The target is the NYN domain-containing protein from Bacteroidia.

Target sequence: MSFIQNIKQKLADRIINKKLSKNPRKKEFHNLQSAKSIGILFDTLDDKNYPRVKKFSDDLGKKGYNVQAVGWINANELPDFGVAQKIIFYTNKDVKWSGEPISEELNNFMNQRFDLLFILSDSDHISFRYLAELAAAACKVGAASDQSGRLDLMINQGNNKSIDNLITESLNYLSLIKKD

Starting binder, 63 residues: MKEKYVKIPPEIAEEVFKELEKQIKEYGIKVSKDESLLVIDGKLYKFYKEDGYLVLAFLEELN

Everything below is computed, structures and outcomes alike: a structure prediction model's score for the interface decides each verdict, and no assay has measured any of it.

The first design makes one change, V6Y, in the binder's first strand. Should the binder carry V6Y, its affinity for the target is predicted to fall, and by a lot. In the baseline, V6 sits against the target's L153, I155 and Y173, a mostly greasy patch. With tyrosine there, the model no longer settles on a clear pose, so there are no new contacts to read. A likely reason is that the larger side chain, with its polar hydroxyl, suits that patch poorly. The baseline stays as it is.

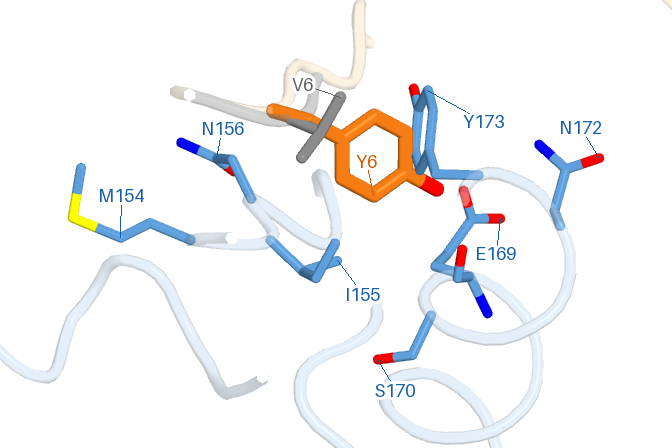
V6Y laid onto the earlier design's pose, with the old side chain in gray, the new one in orange and target residues including I155 and Y173 in blue. Only one of the repeated predictions is pictured each time, with dashes for its possible hydrogen bonds; only those that persist from model to model count as bonds in the text.

Next come three changes together: E3L in the N-terminal loop, E19P in the first helix and Y53V in the last strand. The E3L, E19P, Y53V variant is likely to bind the target less avidly than the baseline. E19 lies along the target's K178 and K179, while P19 reaches only K178. V53 loses a slight contact with the target's M154, P9 picks one up, and L3 changes little. Proline fits badly inside a helix, which may be part of the problem, but the trio can't be split. It isn't carried forward.

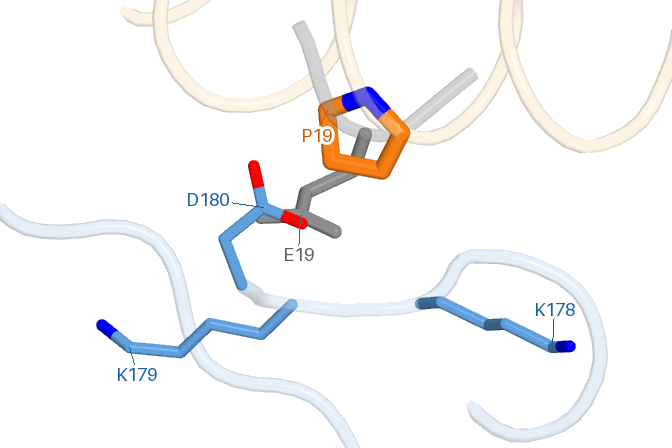
E19P beside the target's K178, K179 and D180.

Now K43R, in strand 4. What is predicted to happen to binding with K43R is that it stays put. K43 only grazes the target's N172, whereas R43 forms a hydrogen bond to it. Both side chains are positively charged, so the character of the spot hardly changes, and the extra bond seems to be worth little here. The baseline keeps its lysine.

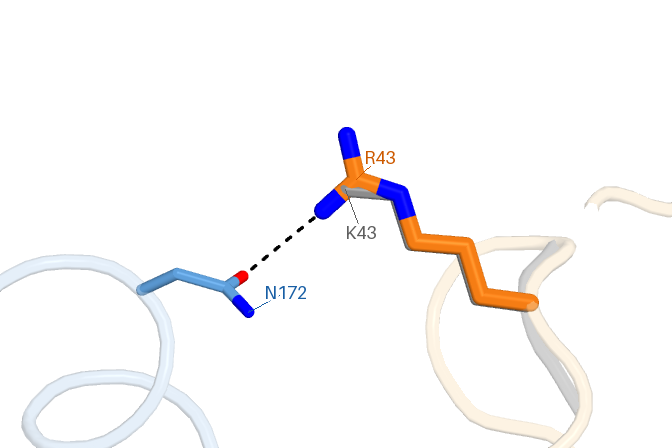
K43R next to the target's N172.

Back to helix 1 for E19Y on its own. If E19Y is introduced, the predicted verdict for binding is improvement, and a large one. Y19 keeps the contacts with the target's K178 and K179 and adds F29. There is a cost nearby: E15 loses its salt bridge with K179, though it also moves away from the like-charged E28, and E11 packs less well on K27. The broad aromatic side chain probably earns its place by covering more of the target than glutamate does. E19Y becomes part of the baseline.

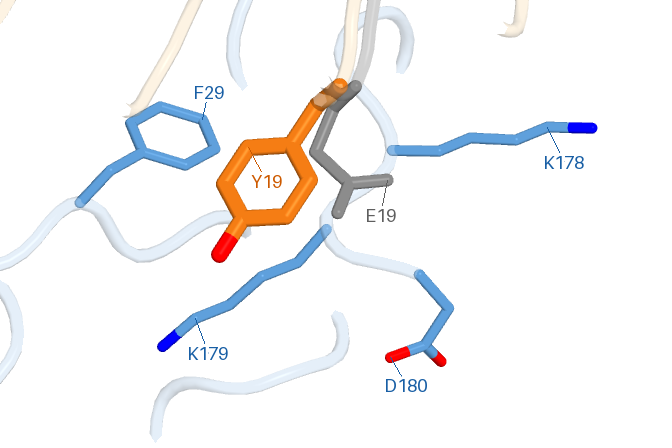
E19Y with the target's F29, K178, K179 and D180.

Change: M1H, V6F and P9V, all near the binder's N-terminus. Predicted verdict: destabilizing for binding, clearly but not drastically. F6 holds the target's L153, I155 and Y173 and adds I177. V9 gains a backbone-to-backbone hydrogen bond with D152 and touches M154. H1 still only grazes N159. Elsewhere, E15 loses its contacts with E28 and F29, including a hydrogen bond to F29's backbone. The gains at positions 6 and 9 don't explain a decline, and nothing here singles out one change. The baseline is unchanged.

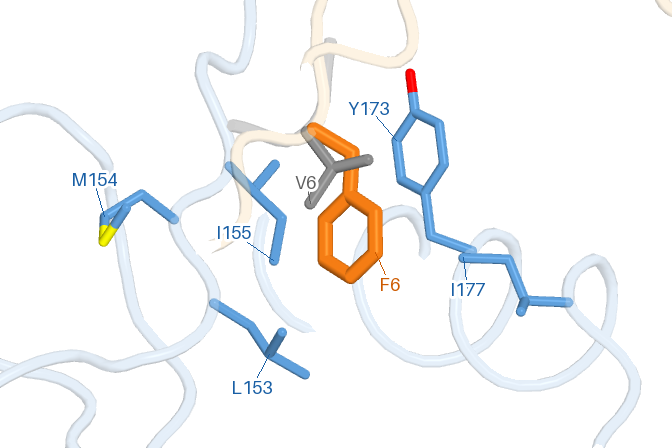
V6F near the target's L153, I155, Y173 and I177.

Position 6 again, this time with V6L alone. Should the binder carry V6L, its affinity for the target is predicted to hold steady. L6 still packs on the target's L153 and Y173 but gives up I155, and Y45 loses its packing on Y173. One greasy aliphatic side chain replaces another, which probably explains why so little changes. Valine stays in the baseline for now.

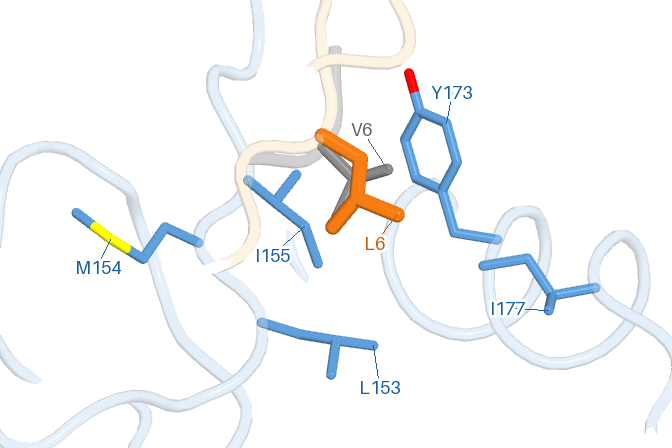
V6L near the target's L153, I155, Y173 and I177.

The next design combines E3K, K7E and Y19F. This variant is likely to bind the target far less avidly than the baseline, according to the model. Before the changes, K7 pairs backbone to backbone with the target's M154, and Y19 covers F29, K178 and K179. Afterward there is no pose the model trusts. Two of the changes reverse a charge, and the third removes only a hydroxyl, but with all three made at once the cause stays open. None of them is kept.

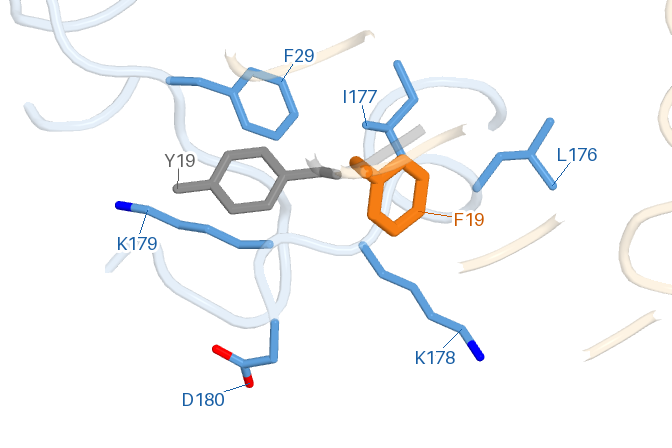
Y19F laid onto the earlier design's pose, near the target's F29, K178 and K179.

Y5I is a single change in the first strand. What is predicted to happen to binding with Y5I is that it goes down, steeply. Y5 pairs backbone to backbone with the target's N156, and its side chain also packs on that residue and hydrogen-bonds to it. I5 can't make that side-chain hydrogen bond, but the model finds no dependable pose for the variant, so the contacts can't show whether that matters. The tyrosine stays.

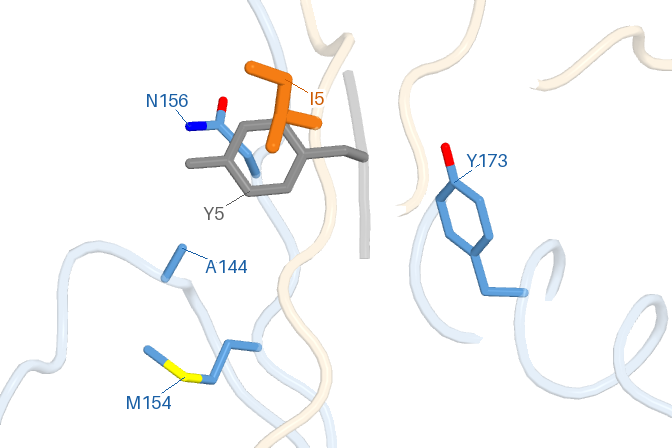
Y5I laid onto the earlier design's pose, near the target's M154, N156 and Y173.

Another trio at the N-terminus: K2H, E3R and K7E. If K2H, E3R and K7E are introduced together, the predicted verdict for binding is impairment. Yet H2 keeps the target's G158 and adds N159, R3 touches as lightly as E3 did, and E7 keeps both its backbone pairing and its packing on M154. So K7E doesn't necessarily cost the design its pose. The contacts don't account for the loss, and it can't be pinned on one change. The baseline stands.

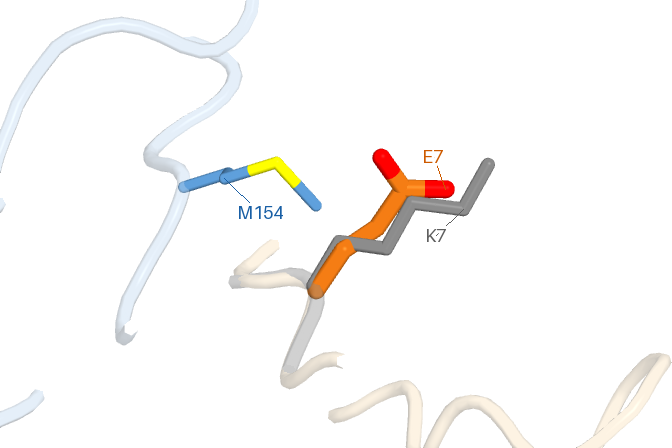
K7E beside the target's M154.

Change: K2E in the N-terminal loop, Q23L in helix 1 and I40Y in strand 3. Predicted verdict: neutral for binding. E2 forms a salt bridge with the target's K161, where K2 had placed a like charge. L23 loses Q23's hydrogen bonds to the backbone of L176 and K178 and packs on L176 instead. Y40 stays on L176 and hydrogen-bonds to K178. Gains in one place may be offsetting losses in another, with Q23's lost polar contacts a plausible cost. The baseline doesn't move.

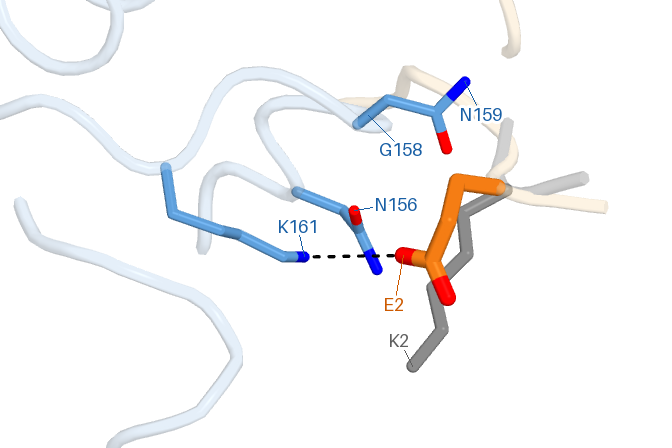
K2E near the target's G158, N159 and K161.

Here is I40Y by itself. Should the binder carry I40Y, its affinity for the target is predicted to rise. I40 packs on the target's L176, and Y40 packs on both S175 and L176. L38 also reaches L176, and E11 and I12 now pack on K27, while I12 loses E28 and E15 loses E28 and F29. The larger aromatic side chain probably helps by covering more of the target's helix. I40Y joins the baseline.

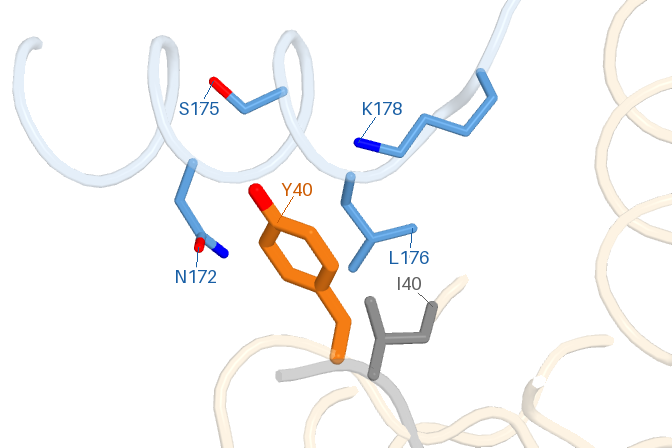
I40Y with the target's N172, S175, L176 and K178.

Three changes follow, K4R and I8A in strand 1 and F58N in strand 5. The K4R, I8A, F58N variant is likely to bind the target less avidly than the baseline, if the model is right. R4 keeps everything K4 had: packing on the target's Q157 and a salt bridge with E169. A8, however, only brushes L153, where I8 packs firmly, and N58 grazes Y173 much as F58 did. The smaller greasy surface at position 8 may contribute, though the trio doesn't isolate it. All three are dropped.

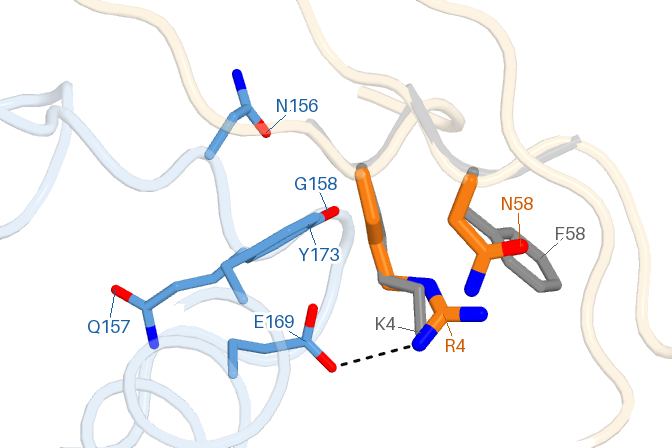
K4R and F58N near the target's Q157, E169 and Y173.

Next, M1Y, Y5Q and L56Y together. What is predicted to happen to binding with these three is that it goes down, by a wide margin. In the baseline, Y5 holds the target's N156 through both backbone and side chain, and L56, in strand 5, packs on Y173, L176 and I177. The variant has no reliable pose. Putting a polar hydroxyl among L56's mostly greasy neighbors could hurt, but any of the three might be responsible. The baseline is kept.

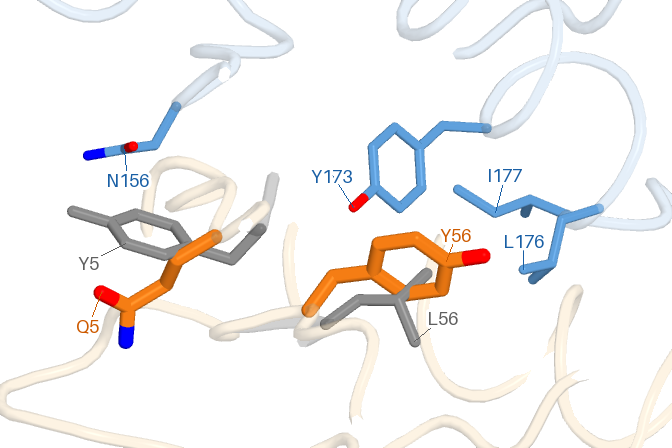
Y5Q and L56Y laid onto the earlier design's pose, near the target's N156, Y173, L176 and I177.

K4Y stands alone in the next design. If K4Y is introduced, the predicted verdict for binding is impairment. K4 pairs its positive charge with the target's E169 and packs on Q157. Y4 packs on Q157 and G158, and its backbone hydrogen-bonds to Y173, but the salt bridge is gone. K7 and Y53 also stop packing on M154. Losing the charge that answers E169 is the likeliest reason. The lysine stays.

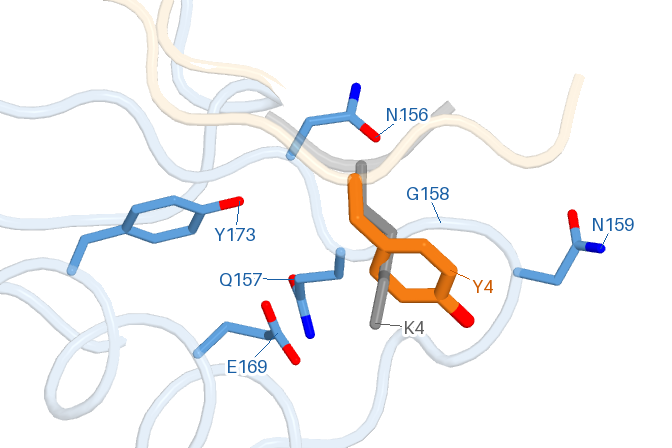
K4Y near the target's Q157, G158, E169 and Y173.

Change: Y5A. Predicted verdict: neutral for binding. A5 keeps the backbone pairing with the target's N156 but loses the side chain's packing and hydrogen bond. Nearby, K7 loses M154 and I8 loses L153, while E15 regains F29. The backbone pairing may matter more than the tyrosine side chain. That doesn't explain why Y5I did so badly, and the contacts leave the difference open. The baseline keeps Y5.

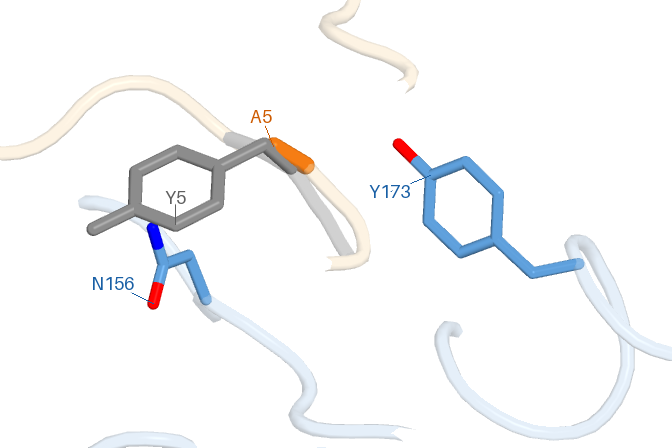
Y5A beside the target's N156 and Y173.

Position 40 returns with Y40M. Should the binder carry Y40M, its affinity for the target is predicted to fall. M40 still packs on the target's L176 but loses S175. Around it, L38 loses L176, L56 loses I177 and Y53 loses M154, while E15 regains E28 and F29. Methionine is greasy but not aromatic, and it seems to cover this stretch less well than tyrosine. Y40 remains.

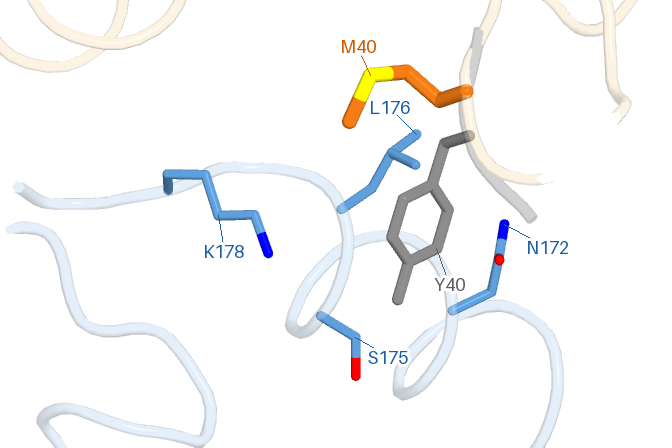
Y40M with the target's N172, S175, L176 and K178.

Then K2E, V6L and P9A together. The K2E, V6L, P9A variant is likely to bind the target more avidly than the baseline, by the model's reckoning. E2 keeps G158 and gains a salt bridge with the target's K161. L6 packs on L153 and Y173, without I155. A9 pairs backbone to backbone with D152 but loses M154, and I12 loses D152. The new charge pair is a plausible contributor, but the trio gives no single change the credit. All three enter the baseline.

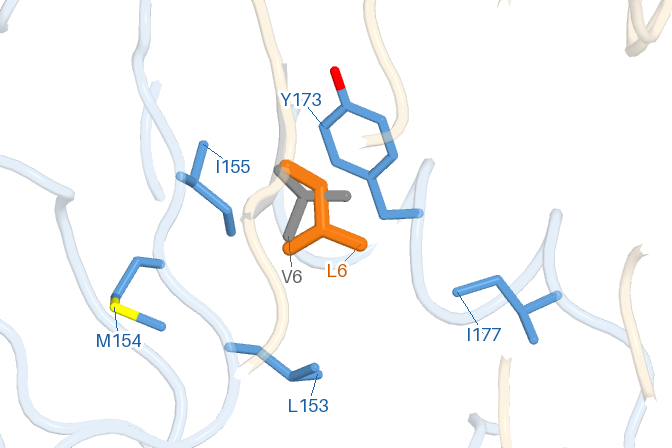
V6L near the target's L153, I155, Y173 and I177.

That last design is the best overall, and it is predicted to be far better than the start. It carries K2E, V6L, P9A, E19Y and I40Y.

Final binder: MEEKYLKIAPEIAEEVFKYLEKQIKEYGIKVSKDESLLVYDGKLYKFYKEDGYLVLAFLEELN

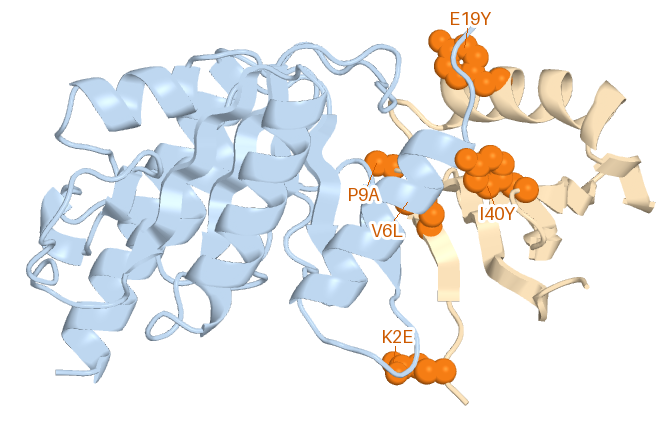
The whole final complex, with the target in pale blue, the binder in pale orange and the side chains that differ from the start as orange spheres.

So what does this target want from a binder? The clearest predictions favor tyrosine at two positions. At 19 it covers the target's F29, K178 and K179, and at 40 it covers S175 and L176, where both isoleucine and methionine do worse. Position 4 favors a positive charge facing E169: K4Y loses that salt bridge and falls, while arginine keeps it but was tried only in a losing trio.

Position 6 wants a modest aliphatic side chain against L153 and Y173. Valine and leucine score alike when swapped alone, and tyrosine is best avoided. Position 5 pairs its backbone with N156. Tyrosine and alanine are both tolerated there, isoleucine is not, and the contacts don't say why.

Other lessons are softer, because the changes came in groups. Glutamate at 2 can pair with K161, and alanine at 9 can pair its backbone with D152; both belong to the winning trio. It seems sensible to keep I8 on L153, L56 on Y173, L176 and I177, and Q23 on the backbone of L176 and K178, since no group that replaced one of them improved the prediction. Proline at 19 is a poor bet inside a helix. An added contact is no guarantee either: K43R gains a hydrogen bond to N172 and is predicted to gain nothing in binding.